Side-chain replacements in a minibinder for a periplasmic binding protein

The target is a periplasmic binding protein/LacI sugar binding domain-containing protein.

Target sequence: MAELGYVYNRHAANMRRSESMTLGLIVTDIRNPYFAGLTMTIEEAVHEAGYTLFVGYSRDDVERQALQLETMVQQQVDGIFLLPAEGTELTPVCQIIDRSSVPVLQLARYFSEEMDYVGPDNIAAGQQLARHVSSLGASSAVLIGGPEHSSARTERIKGLETGFAGSGVAFDPSLSAPTTNNASGGSEGVSRVLDQGIWPDCIIAYSDAVALGIYAELRRRNLEPGRDVSVASFDDITMAELLLPPLTSVSTYPDLIGRKAANMLLHRIRDSSLEPQRSLVEPALKVRASTAQWRPRT

Starting minibinder: GLGMTPEEQIREFKRILKGGFYTMMDLVDMINAAIDEGDKESADDLSNAFFAFYQAFFHIHRLLKRAEREAA

Here is the predicted structure of the unmutated complex.
Amino acid sequence: MAELGYVYNRHAANMRRSESMTLGLIVTDIRNPYFAGLTMTIEEAVHEAGYTLFVGYSRDDVERQALQLETMVQQQVDGIFLLPAEGTELTPVCQIIDRSSVPVLQLARYFSEEMDYVGPDNIAAGQQLARHVSSLGASSAVLIGGPEHSSARTERIKGLETGFAGSGVAFDPSLSAPTTNNASGGSEGVSRVLDQGIWPDCIIAYSDAVALGIYAELRRRNLEPGRDVSVASFDDITMAELLLPPLTSVSTYPDLIGRKAANMLLHRIRDSSLEPQRSLVEPALKVRASTAQWRPRT
Amino acid sequence: GLGMTPEEQIREFKRILKGGFYTMMDLVDMINAAIDEGDKESADDLSNAFFAFYQAFFHIHRLLKRAEREAA
């Protein structure tokens, strides 16, 4: 047999070349509290496994994202968590990472079914919210806001459409123009709908950040959520329970998403041969006064 | 802690959070006005102020939840 020293040296050399013990995380906006929670959970989980996390902020710009992906590949990270910027496509991402075979896991939103993904079940979220709105006796609902090219927006619309089907609630997603995913987008979106003479029984915000802008615009018009119009939303960040009145919102559990994503990426690093994995976190509707206090007019 | 009973802390943190809600509404209105006037510098400054205020607001909420657990 080969001398023990030879076998020993060969295994040691191979082991030293195989890992940097660093991971990358790219998120779009550091100011969004949802992503802060997600980042903290991922960092904690990968730290427990002995990894250092390198964080990049794309600002929802595919060119900044591409530069950060290239930098992370050059730094020899063992894997990357990617919350994709709006407009991300598979081929440009593959051109960057195929040189290194670095695994990439999509977070919260996806651009391809050919890569690992962890996110909320947005279709189920839309269905749960639509059933709640129907149970209020509402006759109409309008979705406000959200970015144009987002799997989350597409899936939430699909969930709302299927949940409202046969319910007697009029829901026309074409009334919902895309907006920025923030308070200003919410104010602009709801103002546009109301100025056109559209007065729904329920305003559905794409996100709690959008809902904040809806609350501000309704306040400017001397209208109150839960009194004059019901308001419901997605995300259930801390802000939802702090609004006046507190906001009905579908929880998407970013802590659970972050923990599942960390586990999935670490597993992919150890076994690159696995088929693409898709893990959806079951949402939960949190009913609050913004819908619960609203009553249909007789 | 904090020179107050847990019940006193709950009352104060709730007061701060309520006032903070109305401040956030005012900041959104000011951001929108700056955008409508094409004043990018003010819109950026107000947006940064909003996010700084929201982070402080988040921490006050955590203090409230701790005080509620201690009062239970």
């Amino acid at each position: 047999m080969a001398e023990l020293g030879y076998v020993y040296n060969r295994h040691a050399a191979n082991m030293r070349r195989s890992e940097s013990m660093t991971l990358g995380l790219i998120v779009t906006d550091i100011r969004n509290p949802y992503f802060a929670g997600l980042t903290m959970t991922i960092e904690e989980a990968v730290h427990e496994a002995g990894y250092t996390l390198f964080v990049g902020y794309s600002r929802d710009d595919v060119e900044r994202q591409a530069l950060q992906l290239e930098t992370m590949v050059q730094q020899q990270v063992d894997g990357i968590f990617l919350l994709p910027a709006e407009g991300t496509e598979l081929t440009p991402v593959c051109q960057i990472i195929d040189r290194s075979s670095v695994p990439v896991l999509q977070l919260a939103r996806y651009f391809s079914e050919e890569m690992d993904y962890v996110g909320p079940d947005n279709i189920a979220a839309g269905q749960q919210l639509a059933r709640h709105v129907s149970s209020l006796g509402a006759s109409s609902a309008v979705l406000i806001g959200g970015p144009e090219h987002s799997s989350a927006r597409t899936e939430r619309i699909k969930g709302l459409e299927t949940g409202f089907a046969g319910s007697g609630v009029a829901f026309d997603p074409s009334l919902s123009a895309p907006t920025t995913n923030n308070a200003s987008g919410g104010s602009e979106g709801v103002s546009r709908v109301l100025d056109q003479g559209i007065w729904p029984d329920c305003i559905i915000a794409y996100s709690d950040a959008v809902a904040l802008g809806i609350y501000a615009e309704l306040r400017r018009r001397n209208l109150e959520p839960g009194r004059d119009v019901s308001v419901a939303s997605f995300d259930d960040i801390t802000m939802a329970e702090l609004l006046l009145p507190p906001l009905t919102s579908v929880s998407t559990y970013p802590d659970l998403i972050g923990r599942k994503a960390a586990n999935m990426l670490l597993h992919r690093i150890r076994d690159s041969s696995l088929e693409p994995q898709r893990s959806l976190v079951e949402p939960a509707l949190k009913v609050r006064a913004s819908t619960a206090q609203w009553r249909p007019r007789t | 802690g904090l020179g107050m009973t847990p019940e006193e802390q709950i009352r104060e943190f709730k007061r701060i959070l309520k006032g903070g809600f109305y401040t956030m509404m005012d900041l959104v209105d000011m951001i929108n006005a700056a955008i409508d006037e094409g004043d990018k510098e003010s819109a950026d400054d107000l947006s940064n102020a909003f996010f700084a205020f929201y982070q402080a607001f988040f921490h006050i909420h955590r203090l409230l939840k701790r005080a509620e657990r201690e009062a239970a």

All structures and binding outcomes here are computed predictions, not laboratory measurements.

Variant 1. Our model estimates that M to L at position 25 boosts binding. On the binder's first helix, leucine meets the same target residues as methionine: L212, Y215, A216 and R219. Being less flexible, it may settle into this largely nonpolar patch at lower cost. Elsewhere, binder N48 gains a hydrogen bond to target R31, and binder Y54 to the backbone of target M239, while binder Y22 leaves target L244. This variant becomes the current lead.

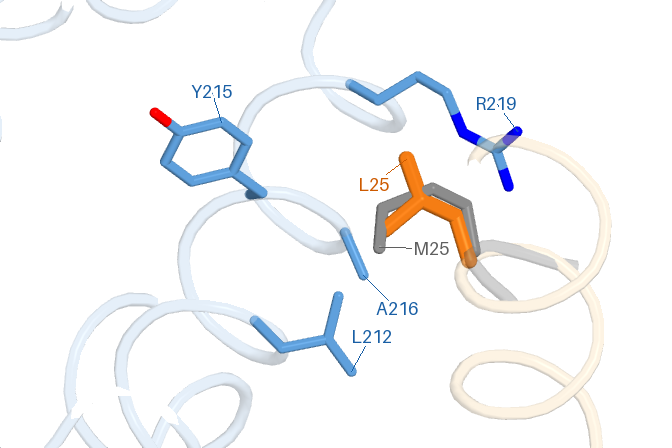
M to L at position 25, with the old side chain in gray, the new one in orange and target L212, Y215, A216 and R219 in blue. In every panel, a dashed line is a polar contact in that particular model; the text goes by what most predictions agree on, which may be fewer bonds.

Variant 2. Summary for K to N at position 18 plus D to R at position 26: a large predicted setback. In the lead's first helix, K18 lies against target L244 and D26 forms a salt bridge with target R219. The variant cannot be placed reliably on the target. Repulsion between the new arginine and R219 is a plausible cause, though shortening residue 18 may also matter. Neither replacement is kept.

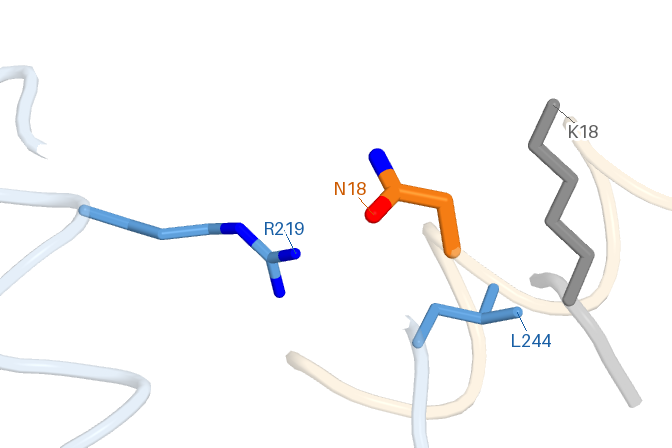
K to N at position 18, with target R219 and L244.

Variant 3. When you put L to V at position 25 and F to A at position 57 into the binder, predicted affinity falls sharply. No dependable bound arrangement emerges. Both replacements shrink nonpolar side chains, one facing the patch around target Y215, the other reaching from the second helix to target L242. Lost packing at either site could be responsible, and the lead stands.

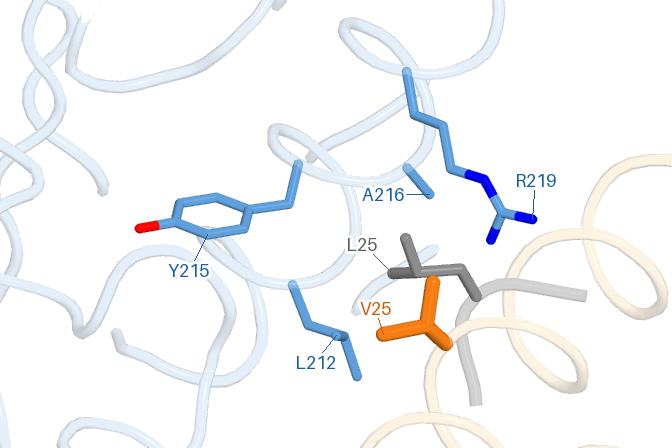
L to V at position 25, with target L212, Y215, A216 and R219.

Variant 4. So here's the deal with L to I at position 25 plus Y to F at position 54: the variant is predicted to bind far worse. Isoleucine, which branches closer to the backbone, keeps target Y215 and A216 but loses L212 and R219. On the second helix, phenylalanine touches target P33, M239 and now L242, but lacks the hydroxyl that bonded to the M239 backbone. Binder D29 also loses its salt bridge to target R219, and binder N48 its hydrogen bond to target R31. Either replacement could be at fault, and both are dropped.

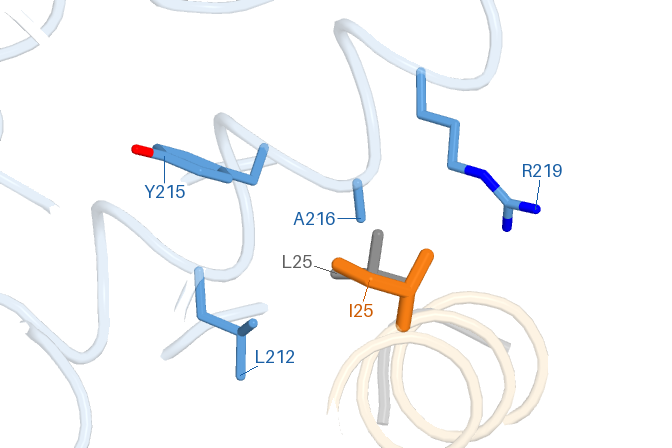
L to I at position 25, with target L212, Y215, A216 and R219.

Variant 5. If the binder takes on H to L at position 61 and E to R at position 70, its engagement with the target will likely be impaired. Both sit on the second helix. Histidine reaches target T238, E241 and L242, whereas leucine retains only L242, perhaps because it suits the polar residues poorly. Position 70 has no lasting target contact in either form, but its charge reversal could still contribute. The lead is unchanged.

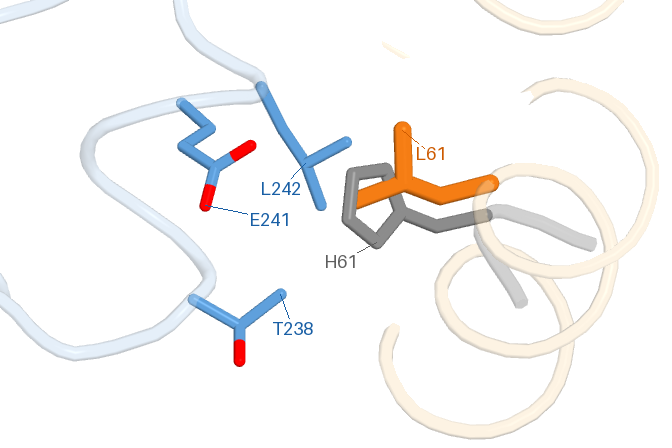
H to L at position 61, with target T238, E241 and L242.

Variant 6. With F to V at position 58, the modelled complex holds together more tightly than that of the current lead. Both side chains touch target T238 from the second helix. Nearby, binder H61 gains a hydrogen bond to target E241, while binder L25 slips away from target L212. Removing the bulky ring may let this stretch of helix sit more comfortably. V58 joins L25 in the lead.

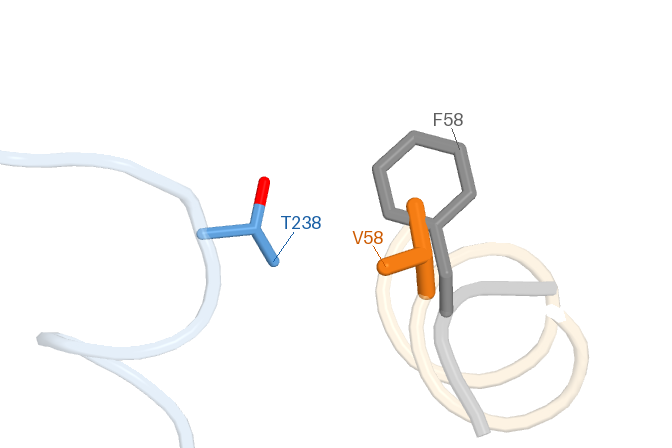
F to V at position 58, with target T238.

Variant 7. Our model estimates that F to M at position 21 diminishes binding. This first-helix phenylalanine rests against target Y215, L243 and L244. Methionine keeps those leucines and adds L242 but misses Y215, suggesting that contact between the aromatic rings is valuable. Binder Y22 regains target L244, and binder H61 loses its packing against target E241. F21 stays.

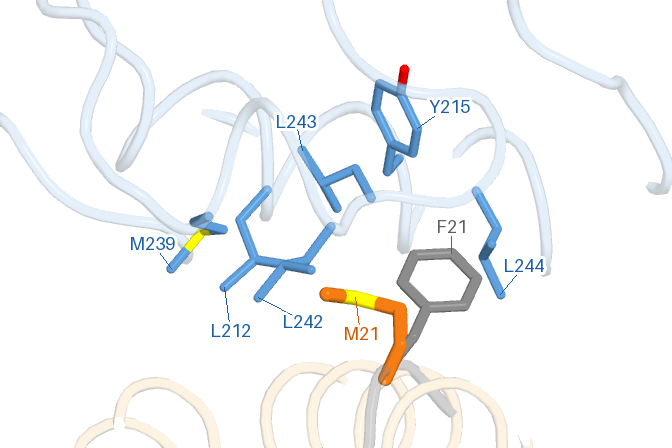
F to M at position 21, with target residues including Y215, L242, L243 and L244.

Variant 8. Summary for V to E at position 28 plus S to D at position 47: a major setback in predicted binding. On the first helix, valine nestles against target A183, L212 and A216. Glutamate gives up L212 and hydrogen bonds to the side chain and backbone of target S184. On the second helix, aspartate turns a faint contact with target R31 into a salt bridge. Burying a charge in a nonpolar site may cost more than the new bonds repay, though the two effects cannot be separated. Neither replacement carries forward.

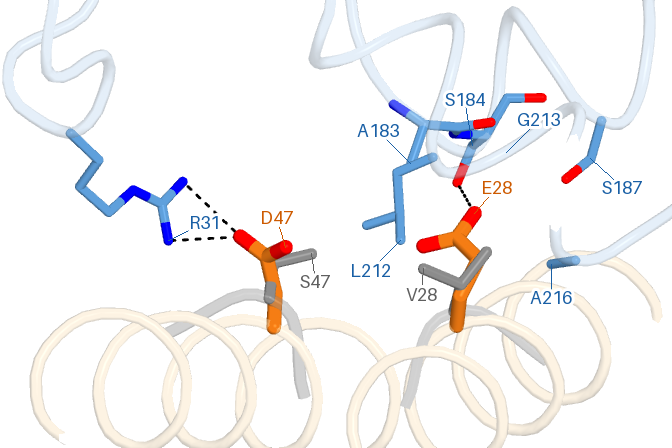
V to E at position 28 and S to D at position 47, with target residues including R31, A183, S184, L212 and A216.

Variant 9. When you put L to F at position 17 and Y to V at position 54 into the binder, computed affinity drops steeply. On the first helix, L17 only grazes target L242, while phenylalanine lies against both L242 and L244. Valine, however, loses the tyrosine's hold on target P33, M239 and L242, backbone hydrogen bond included, probably because it is too short. Binder H61 also loses target T238, and binder K65 its salt bridge to target E241. The pair is set aside.

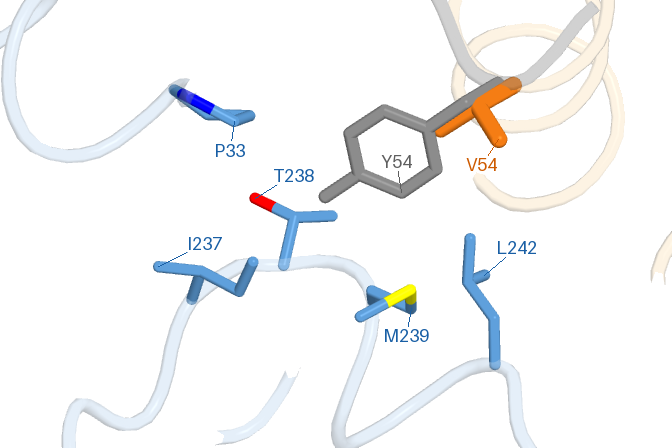
Y to V at position 54, with target P33, I237, T238, M239 and L242.

Variant 10. Here's the deal with F to L at position 50 plus F to M at position 57: the variant is expected to bind better. Before and after, these second-helix residues behave alike, with 50 resting on target L212 and 57 just brushing target L242. Binder N32 even loses its hydrogen bond to target S184, so the contacts do not explain the gain. Both replacements enter the lead.

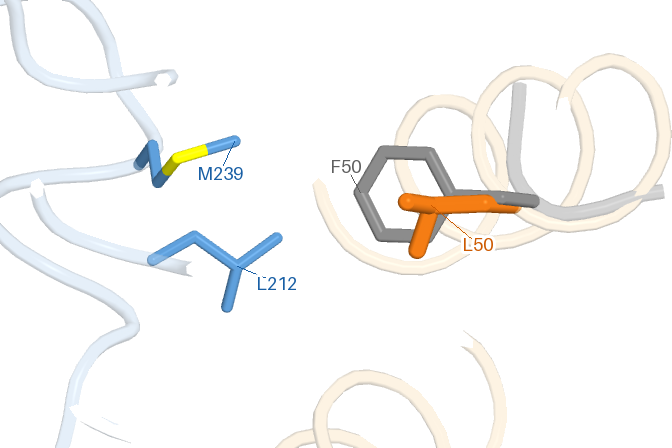
F to L at position 50, with target L212 and M239.

Variant 11. If the binder takes on Y to D at position 22, its engagement with the target will likely be preserved. Tyrosine and aspartate each only skim target R219 from the first helix. The new negative charge forms no salt bridge, which fits a position at the edge of the interface. The lead keeps Y22.

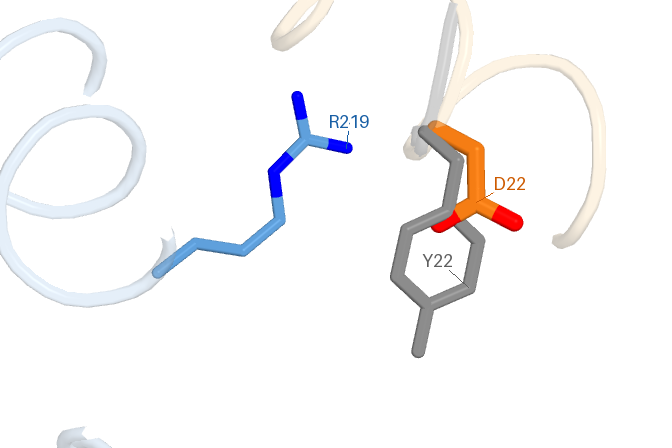
Y to D at position 22, with target R219.

Variant 12. With N to D at position 48, the complex is predicted to be about as tight as that of the current lead. A hydrogen bond from the second helix to target R31 becomes a salt bridge. The added attraction may be offset by the cost of pulling water away from a charged group. N48 is retained.

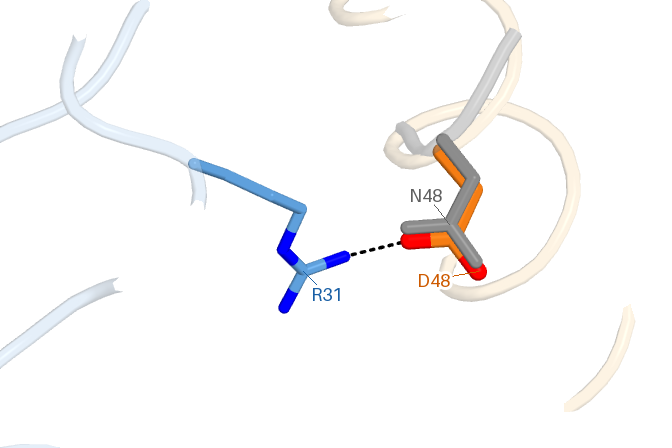
N to D at position 48, with target R31.

Variant 13. Our model estimates that D to N at position 29 leaves binding essentially unchanged. This first-helix residue still lies against target R220 but loses its salt bridge to target R219, which binder Y22 now touches more fully. That bridge seems dispensable, possibly because binder D26 also pairs with the same arginine. The lead keeps D29.

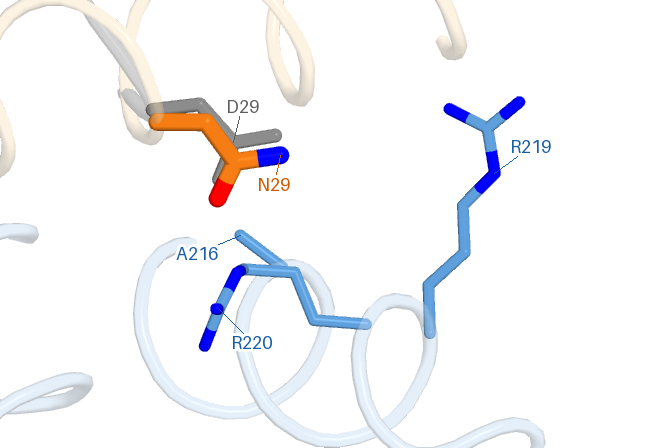
D to N at position 29, with target A216, R219 and R220.

Variant 14. Summary for Y to D at position 22 plus N to L at position 32: a neutral change in predicted binding. Residue 22 again only skims target R219. Further along the first helix, leucine keeps contact with target S184, trades a hydrogen bond to S187 for packing, and reaches E188. The wider contact may balance the lost bond. Neither replacement is adopted.

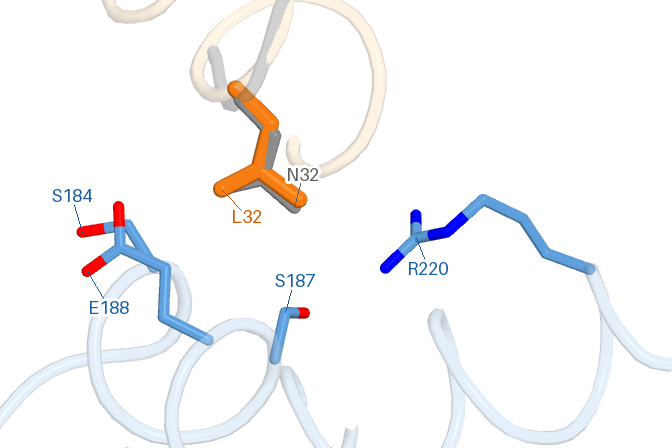
N to L at position 32, with target S184, S187, E188 and R220.

Variant 15. When you put L to K at position 25 and F to M at position 51 into the binder, predicted affinity plunges. In the lead, L25 meets target Y215, A216 and R219, and F51 on the second helix leans on target R31. The variant's placement is too uncertain to read new contacts. Lysine would bring a positive charge into a mostly nonpolar patch beside an arginine, a likely penalty, but losing the ring at 51 may also hurt. The lead stands.

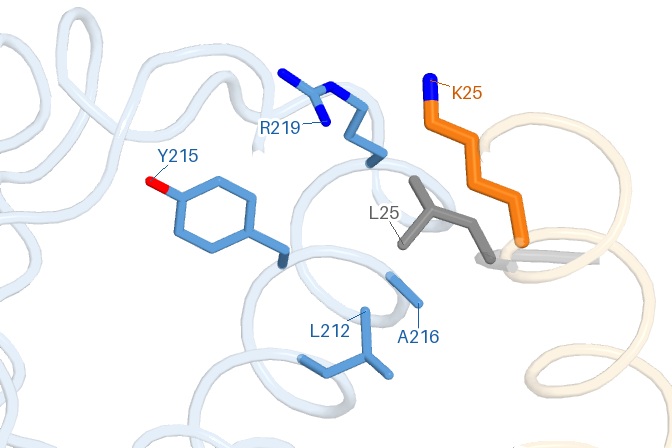
L to K at position 25, with target L212, Y215, A216 and R219.

The best design overall is variant 10, which carries L25, L50, M57 and V58. It is predicted to bind far better than the start, with a confidently modelled interface.

Final sequence: GLGMTPEEQIREFKRILKGGFYTMLDLVDMINAAIDEGDKESADDLSNALFAFYQAMVHIHRLLKRAEREAA

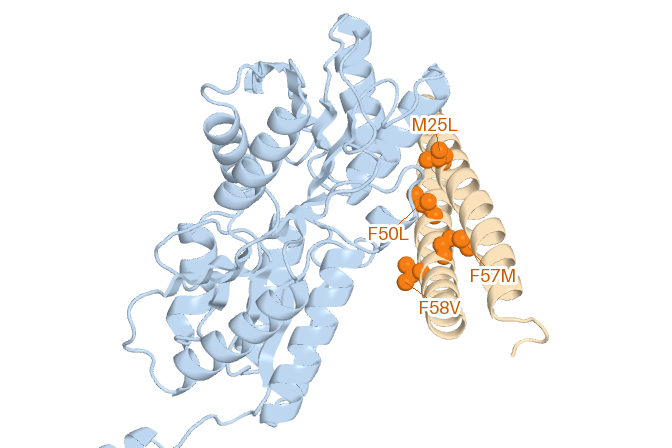
The final complex, with the target in pale blue, the binder in pale orange and side chains that differ from the start as orange spheres.

So what does this target want? On the binder's first helix, the predictions favor a nonpolar face: aromatic F21 against target Y215, L243 and L244, leucine at 25 against target Y215 and A216, and compact V28 against target A183, L212 and A216. An acidic residue at 26 complements target R219. On the second helix, they favor Y54, which both packs and hydrogen bonds at target M239, and polar H61 beside target E241. Nonpolar residues smaller than phenylalanine do well at 58 and, as a pair, at 50 and 57. Binder positions 22, 29, 32 and 48 tolerate the replacements tried.

The predictions argue against methionine at 21. With less certainty, since these replacements come in pairs, they also disfavor valine, isoleucine or lysine at 25, arginine at 26, glutamate at 28, leucine at 61 and losing the tyrosine at 54. Overall, they favor well-fitted nonpolar side chains over extra salt bridges.